# Mutations in a minibinder against a ChsH2 zinc ribbon protein

The target was a ChsH2 rubredoxin-like zinc ribbon domain-containing protein from Nitrososphaerota. Its site comprised strands carrying Leu51 to Lys56, Phe61, Leu63, Arg71 to Thr75 and Asn100 to Phe103, a loop at Trp26 to Pro28, and the helical Phe4 and Glu5.

Target sequence: MSIFEVELKKGKFVIPECLTCKDVVWPPSDYCSLCFGKVNWRKSDGIGKILEYSKKGNIFFCLAEFEKKIRIMGTLQVYSNQPEIGKKVKLDTCKVDGRNYNFTMTLV

Starting binder, 69 residues: QEVKRSEEYQELLTQLFELLRKNGVVVGLDIEDNKWTIEFVAKDPDSEEAAKKMKEIVKKLNELLKEEQ

The two are predicted to dock like this:
Amino acid sequence: MSIFEVELKKGKFVIPECLTCKDVVWPPSDYCSLCFGKVNWRKSDGIGKILEYSKKGNIFFCLAEFEKKIRIMGTLQVYSNQPEIGKKVKLDTCKVDGRNYNFTMTLV
Amino acid sequence: QEVKRSEEYQELLTQLFELLRKNGVVVGLDIEDNKWTIEFVAKDPDSEEAAKKMKEIVKKLNELLKEEQ
């Protein structure tokens, strides 16, 4: 079980950044695939942008890009501000229930 | 900038997102240059049928995107 999954089960979004390259390593790994250096696991600000979204009844789903590289799909809480491709979102919760990863986002 | 999608596209995209939610969080789903790509980071026997369905949906989404160009 990776550090990403361990922290995700606690509701924390942490990402691996290569200590040498300073780039985000994704998919998550303890080592950079380019230089084989070690990574630093840091908390993300949780701000991303909508790549695509869909609506079914009153439920919105969203694929968003975080840290310029990470793609996360989840549900999007929509109040008055409506989603559009390119709008900013905040990652609210990230829980793991068995094999089900439950992300919730809101518009910033 | 608002992009409008057909009802068929919206239905297919919703089906894709529902399958992804049921089958895990870390999936290589991306859209870039008006083209969807999908790659599974982790696989097990129970997810192979879902992966096949998701790949079929991605193919249909890309066909719809090409028709709109």
């Amino acid at each position: 079980m990776s550090i990403f999954e361990v922290e995700l089960k606690k509701g924390k979004f942490v990402i691996p950044e290569c200590l040498t390259c300073k780039d985000v390593v994704w998919p998550p790994s303890d080592y950079c695939s380019l230089c084989f250096g070690k990574v630093n696991w840091r908390k993300s600000d949780g701000i991303g942008k909508i790549l695509e979204y869909s609506k079914k009844g009153n439920i919105f789903f969203c694929l968003a890009e975080f840290e310029k590289k990470i793609r996360i799909m989840g549900t999007l809480q929509v109040y008055s501000n409506q989603p559009e491709i390119g709008k900013k979102v905040k990652l609210d919760t990230c829980k793991v229930d068995g094999r089900n990863y439950n992300f919730t986002m809101t518009l910033v | 900038q608002e992009v409008k999608r057909s009802e068929e596209y919206q239905e297919l995209l919703t089906q894709l997102f529902e399958l992804l939610r049921k089958n895990g969080v870390v999936v290589g789903l991306d859209i870039e240059d008006n083209k969807w790509t999908i790659e599974f980071v982790a696989k097990d026997p129970d997810s192979e049928e879902a992966a096949k369905k998701m790949k079929e949906i991605v193919k249909k989404l890309n066909e719809l995107l090409k028709e709109e160009q």

All structures and binding outcomes here were predicted by computer, not measured in a laboratory. Each round mutated the binder that was then the running best, and only a variant that came out ahead was carried forward.

## Round 1

Mutating glutamine 10 to threonine, glutamate 18 to methionine and valine 25 to isoleucine left the prediction about level with the start. On the first helix, Met18 still lay against target Lys56 and Phe61 but could not form the salt bridge to Lys56. New contacts from binder Arg21 to target Met73 and Asn102 may have compensated.

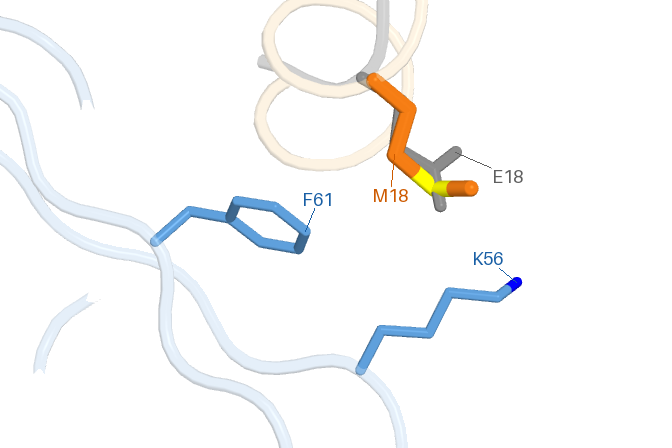
Glutamate 18 to methionine, with the old side chain gray, the new one orange, and target Lys56 and Phe61 blue. Throughout, dashed lines are the polar contacts of just the one model drawn; only those that persist from model to model count as bonds in the text.

## Round 2

Arginine 5 to valine made little difference to the prediction. This loop position lost its salt bridge to target Glu52 and gained no replacement, suggesting that the charge pair contributed little.

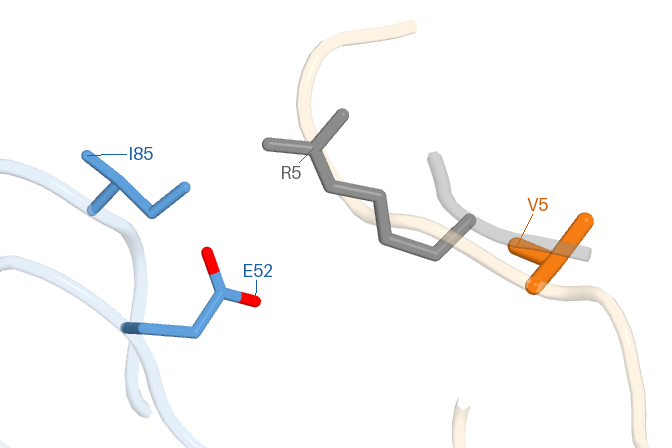
Arginine 5 to valine, with target Glu52 and Ile85.

## Round 3

Arginine 21 to methionine, valine 25 to glycine and aspartate 30 to isoleucine came out about even with the start. Met21 settled against target Phe61 and Met73, and Gly25 made a backbone hydrogen bond to target Arg99. On the first strand, position 30 gave up its salt bridge to target Arg71, but binder Glu32 formed one instead.

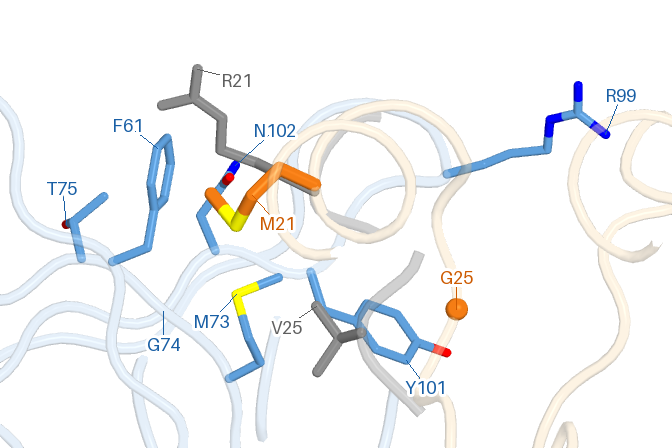
Arginine 21 to methionine and valine 25 to glycine, with target Phe61, Met73 and Arg99.

## Round 4

With glutamate 18 to phenylalanine, aspartate 30 to glutamate and tryptophan 36 to histidine, the prediction was essentially unchanged. The salt bridges to target Lys56 and Arg71 disappeared. On the second strand, His36 traded contact with target Leu63 for a hydrogen bond to target Glu52. The contacts did not explain why the losses cost so little.

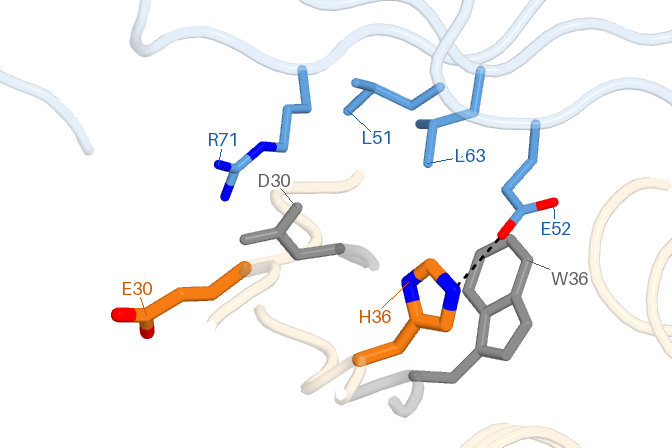
Aspartate 30 to glutamate and tryptophan 36 to histidine, with target Glu52, Leu63 and Arg71.

## Round 5

Valine 27 to alanine, aspartate 30 to isoleucine and alanine 42 to valine came out ahead in the prediction and gave a new running best. Ala42, in a loop, had made no lasting contact, whereas Val42 reached target Phe4, Glu5, Trp26 and Pro28. Ala27 only grazed the target, and Ile30 touched target Arg71 without the salt bridge. Covering the largely nonpolar patch near position 42 probably helped, although no mutation was isolated.

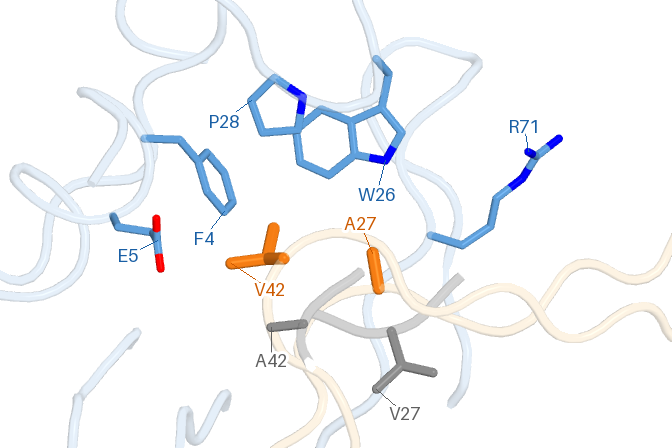
Alanine 42 to valine and valine 27 to alanine, with target Phe4, Trp26 and Pro28, and the old binder laid onto the new pose.

## Round 6

Glutamate 2 to asparagine, tyrosine 9 to arginine and valine 26 to asparagine came out behind the running best. Binder Val26 had nestled among target Phe4, Tyr101 and Phe103, and Asn26 kept only the last. Asn2 lost a hydrogen bond to target Tyr53, while position 9 exchanged one to target Glu52 for a salt bridge. A polar amide among aromatic rings was a plausible cause.

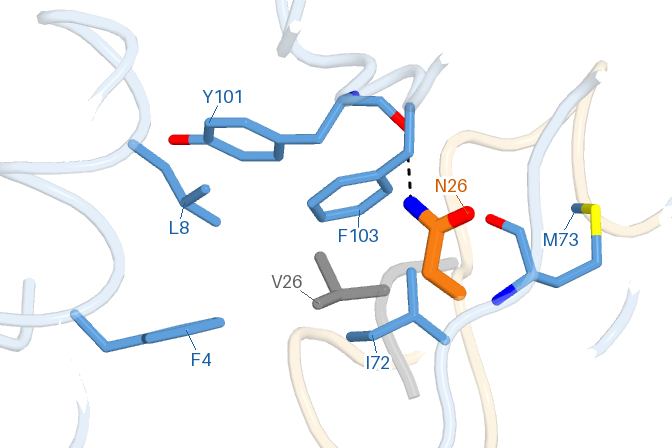
Valine 26 to asparagine, with target Phe4, Tyr101 and Phe103.

## Round 7

Phenylalanine 17 to histidine finished roughly level in the prediction. From the first helix, Phe17 had contacted target Tyr53, Ser54, Phe61, Leu63 and Met73. Of these, the smaller ring kept Phe61 and Met73, and it added target Gly74. Binder Glu11 also took over the salt bridge to target Lys56 from binder Glu18, so the helix apparently adjusted.

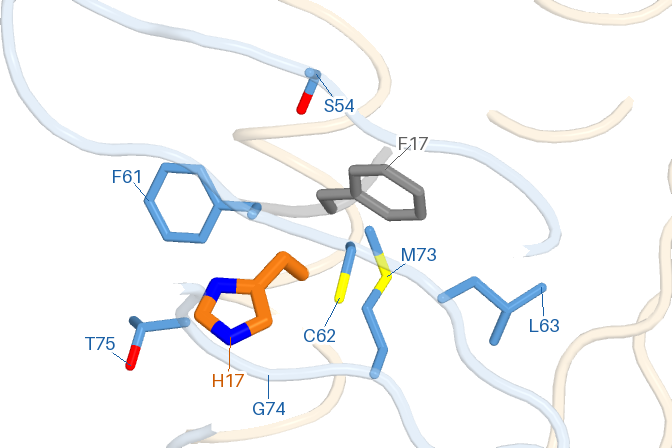
Phenylalanine 17 to histidine, with target Phe61, Leu63 and Met73.

## Round 8

The variant with alanine 27 to arginine, leucine 29 to glycine and glutamate 32 to tryptophan fell behind in the prediction. Trp32 gained contact with target Leu51 and Arg71, but Gly29 lost target Leu63, and binder Val42 parted from target Phe4 and Glu5. Glycine may have loosened the first strand, or the long Arg27 may have displaced the loops.

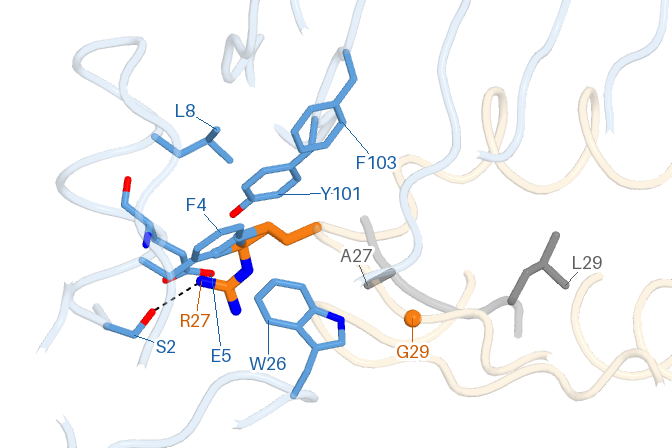
Alanine 27 to arginine and leucine 29 to glycine, with target Phe4, Glu5 and Trp26, and the old binder laid onto the new pose.

## Round 9

Leucine 13 to phenylalanine, alanine 27 to lysine and isoleucine 31 to leucine came out far behind in the prediction. Phe13 added target Tyr53 to its contacts, while binder Phe17 lost target Tyr53 and Ser54, suggesting that the two rings competed for space. Leu31 also failed to reach target Leu51, so the cause may have been shared.

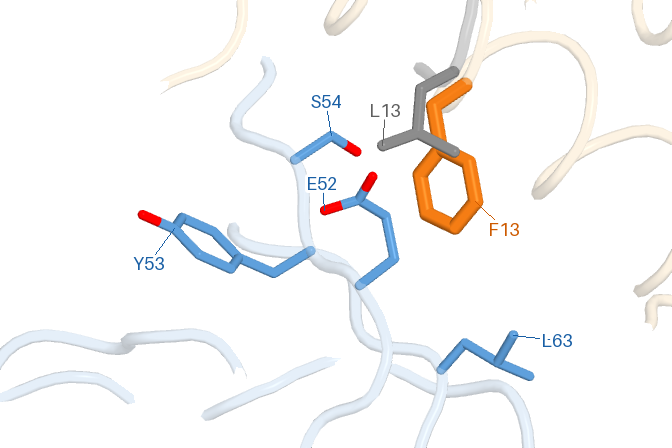
Leucine 13 to phenylalanine, with target Glu52, Tyr53 and Ser54.

## Round 10

Glutamate 2 to asparagine, isoleucine 30 to aspartate and valine 42 to isoleucine moved ahead in the prediction, and all three were kept. Asp30 restored the salt bridge to target Arg71. The longer Ile42 retained target Phe4, Glu5 and Trp26 and exchanged Pro28 for Tyr101. Binder Val26 gained a backbone hydrogen bond to target Met73. Asn2 again lost its bond to target Tyr53, which thus seemed dispensable.

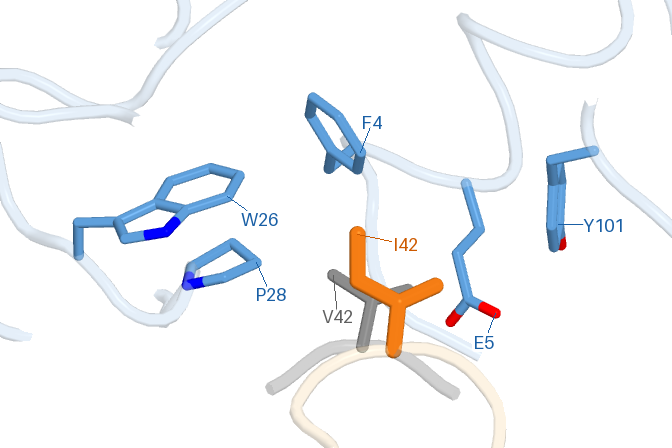
Valine 42 to isoleucine, with target Phe4, Trp26 and Tyr101.

## Round 11

Mutating glutamine 15 to methionine, aspartate 30 to threonine and valine 41 to histidine put the design behind the running best. Position 15 stayed off the interface, and His41 touched target Pro27 as valine had. Thr30 replaced the salt bridge to target Arg71 with a hydrogen bond, and binder Val26 lost its backbone bond to target Met73. Either change could have contributed.

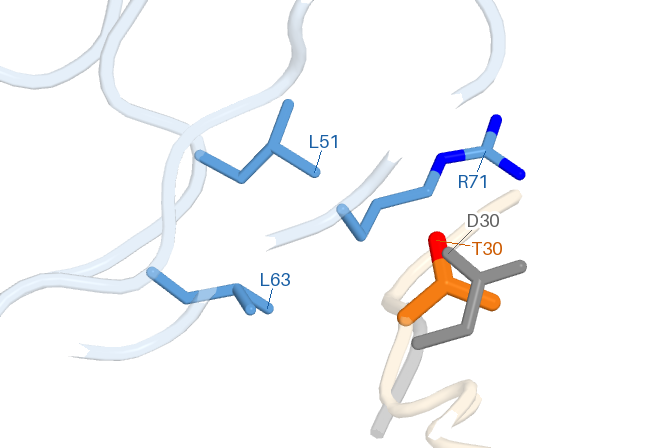
Aspartate 30 to threonine, with target Leu51, Leu63 and Arg71.

## Round 12

Isoleucine 42 to valine, made alone, came out behind in the prediction. The shorter side chain regained target Pro28 but lost target Trp26 and Tyr101, and the backbone bond to target Met73 disappeared. This reversal indicated that isoleucine had contributed to the gain in round 10, probably because its extra carbon filled the aromatic patch better.

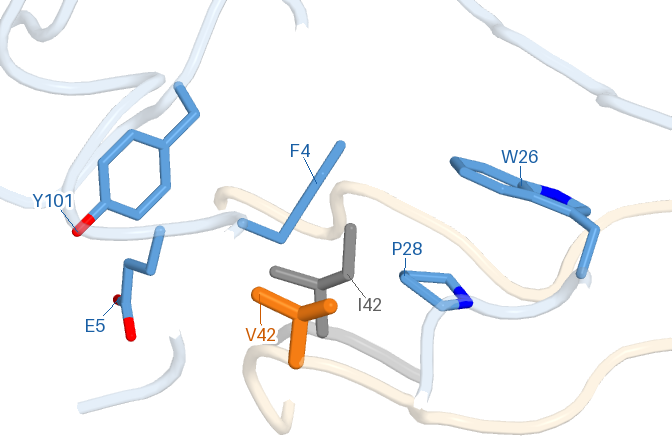
Isoleucine 42 to valine, with target Trp26, Pro28 and Tyr101.

## Round 13

Valine 41 to tyrosine came out ahead in the prediction and joined the running best. Valine at this loop position had touched only target Pro27. Tyr41 spread across target Trp26, Pro27 and Pro28 and hydrogen-bonded to that tryptophan. Aromatic rings stack well on prolines, and tyrosine's reach probably mattered too, since histidine in round 11 had added no contact.

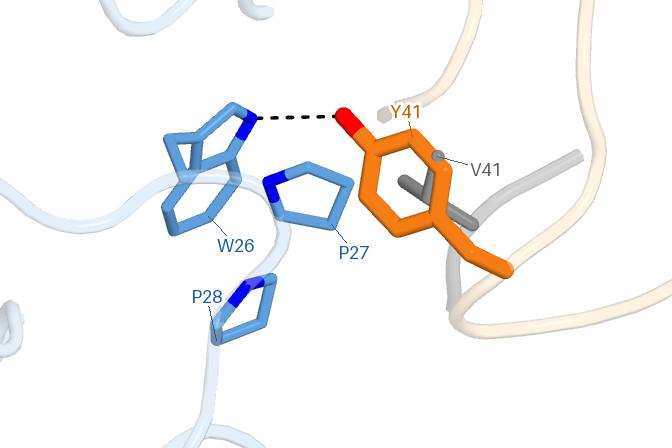
Valine 41 to tyrosine, with target Trp26, Pro27 and Pro28.

## Round 14

Glutamine 1 to isoleucine, leucine 13 to arginine and tryptophan 36 to arginine left the design far behind in the prediction. It could not be placed reliably on the target, so its contacts were unknown. Binder Leu13 and Trp36 had both rested on target Glu52, with Trp36 also covering target Leu63. Two arginines may have disrupted this packing despite the nearby negative charge.

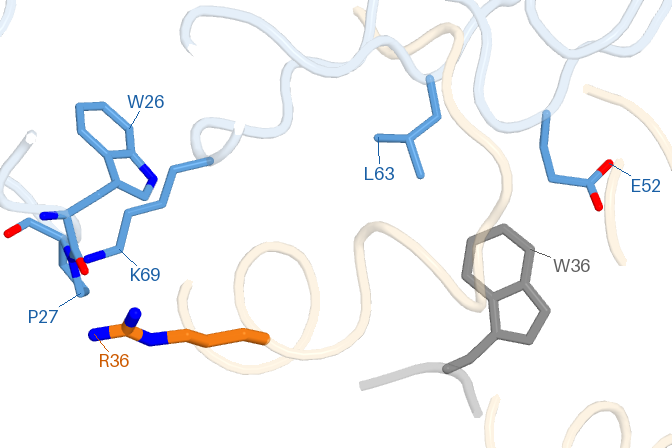
Tryptophan 36 to arginine, with target Glu52 and Leu63, and the variant laid onto the earlier pose.

## Round 15

Together, leucine 20 to phenylalanine, aspartate 30 to threonine and glutamate 32 to lysine came out behind the running best. Phe20 met target Met73 as leucine had. The other mutations removed two acidic side chains near target Arg71, ending the salt bridge and adding a positive charge, which plausibly suited that arginine poorly.

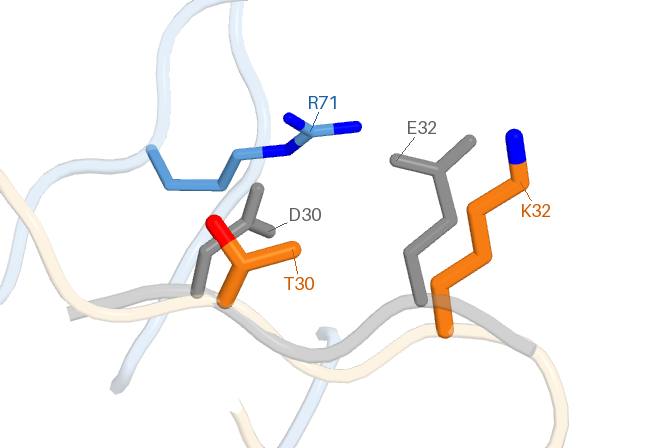
Aspartate 30 to threonine and glutamate 32 to lysine, with target Arg71.

## Round 16

The prediction placed phenylalanine 17 to leucine, valine 26 to leucine and aspartate 30 to glutamine far behind. Leu17 lost target Tyr53, Ser54 and Leu63, and Gln30 lost the salt bridge to target Arg71. Binder positions 24 and 26 lost their backbone bonds to target Tyr101 and Met73. Because His17 had shed similar contacts harmlessly, a loop displaced by Leu26 was a reasonable but unproven explanation.

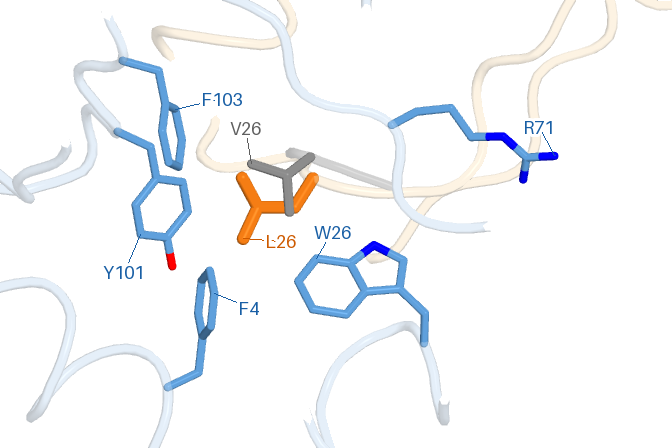
Valine 26 to leucine, with target Phe4, Trp26 and Phe103, and the old binder laid onto the new pose.

## Round 17

Leucine 20 to phenylalanine, isoleucine 31 to methionine and isoleucine 42 to glutamine came out far behind in the prediction. Contacts at positions 20 and 31 changed little, but Gln42 kept none of isoleucine's packing against target Phe4, Glu5 and Tyr101. Given round 12, this polar replacement was the likeliest cause.

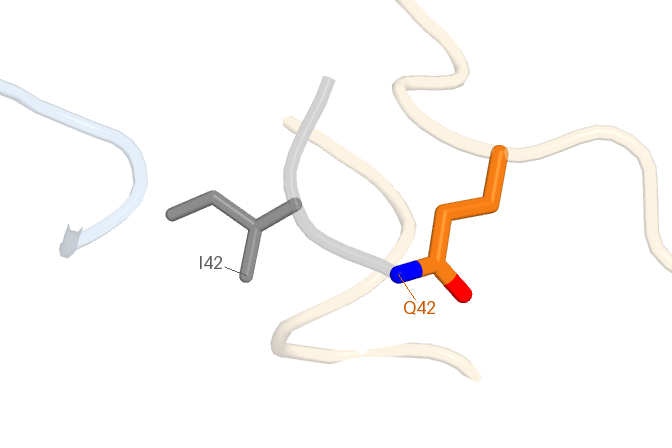
Isoleucine 42 to glutamine, with the old binder laid onto the new pose and no target residue near enough to draw.

## Round 18

Threonine 14 to tyrosine came out about even with the running best. On the first helix, the ring lay along target Ser54, Lys55, Lys56, Ile59 and Phe61. However, threonine's hydrogen bond to target Ser54 was lost, as was the salt bridge from binder Glu18 to target Lys56, perhaps cancelling the gain.

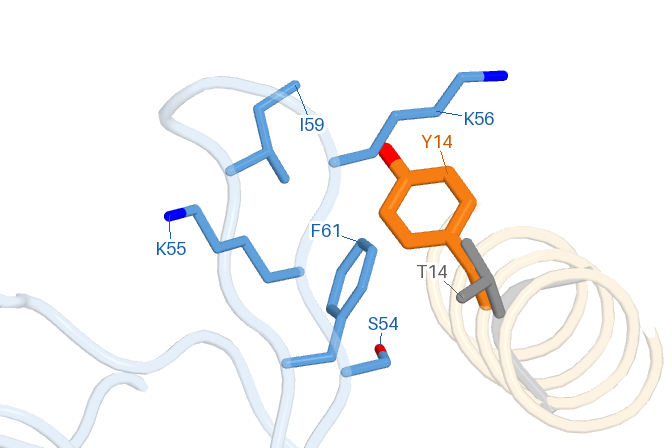
Threonine 14 to tyrosine, with target Ser54, Lys56 and Phe61.

## Round 19

With phenylalanine 17 to valine, valine 26 to glutamate and alanine 27 to methionine, the design fell far behind in the prediction. No dependable binding arrangement emerged. Valine was probably too small to cover target Phe61, Leu63 and Met73, and Glu26 would have brought a charge against target Tyr101 and Phe103.

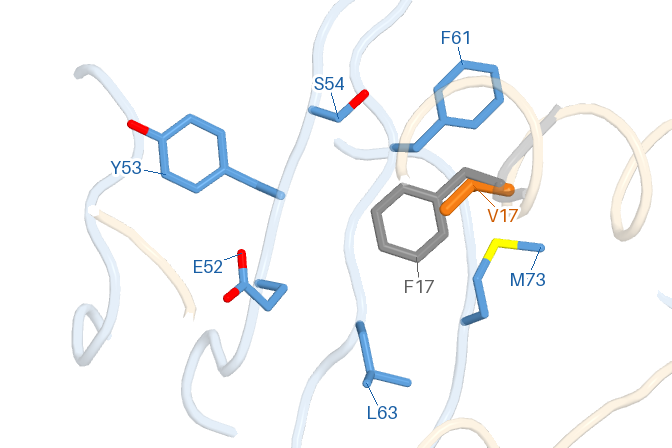
Phenylalanine 17 to valine, with target Phe61, Leu63 and Met73, and the variant laid onto the earlier pose.

## The best design

The round 13 design was best overall and came out far ahead of the start in the prediction, with a confidently modelled interface. It carried glutamate 2 to asparagine, valine 27 to alanine, valine 41 to tyrosine and alanine 42 to isoleucine.

Final sequence: QNVKRSEEYQELLTQLFELLRKNGVVAGLDIEDNKWTIEFYIKDPDSEEAAKKMKEIVKKLNELLKEEQ

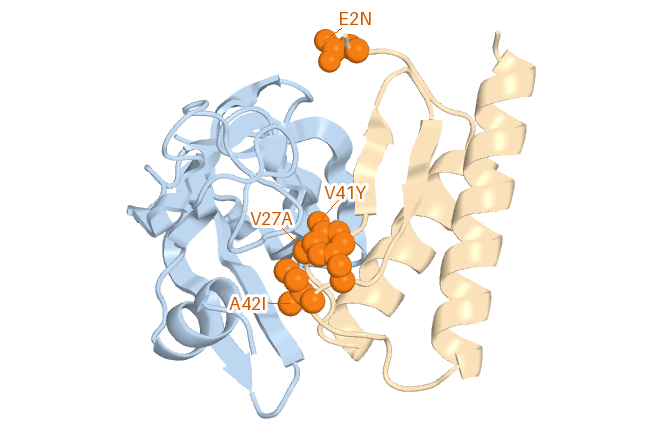
The final complex, with the target pale blue, the binder pale orange, and side chains that differ from the start as orange spheres.

## What this target wants from a binder

The predictions most clearly favored tyrosine at binder position 41, over target Trp26 to Pro28, and isoleucine at 42, against target Phe4 and Tyr101. Single mutations supported both.

Combined mutations suggested keeping a compact, nonpolar Val26 with its backbone bonded to target Met73, and an acidic Asp30 beside target Arg71, although that salt bridge was sometimes expendable. They also favored binder Leu13, Leu29 and Trp36 around target Glu52 and Leu63, and a ring at position 17 over target Phe61 and Met73. Binder positions 5, 14 and 18 tolerated the changes tried.

Variants fared worse with polar residues at binder position 26 or 42, leucine at 26, long side chains at 27, glycine at 29, phenylalanine at 13, or arginines at 13 and 36. The predictions argue for avoiding these, though each was tested only alongside other mutations.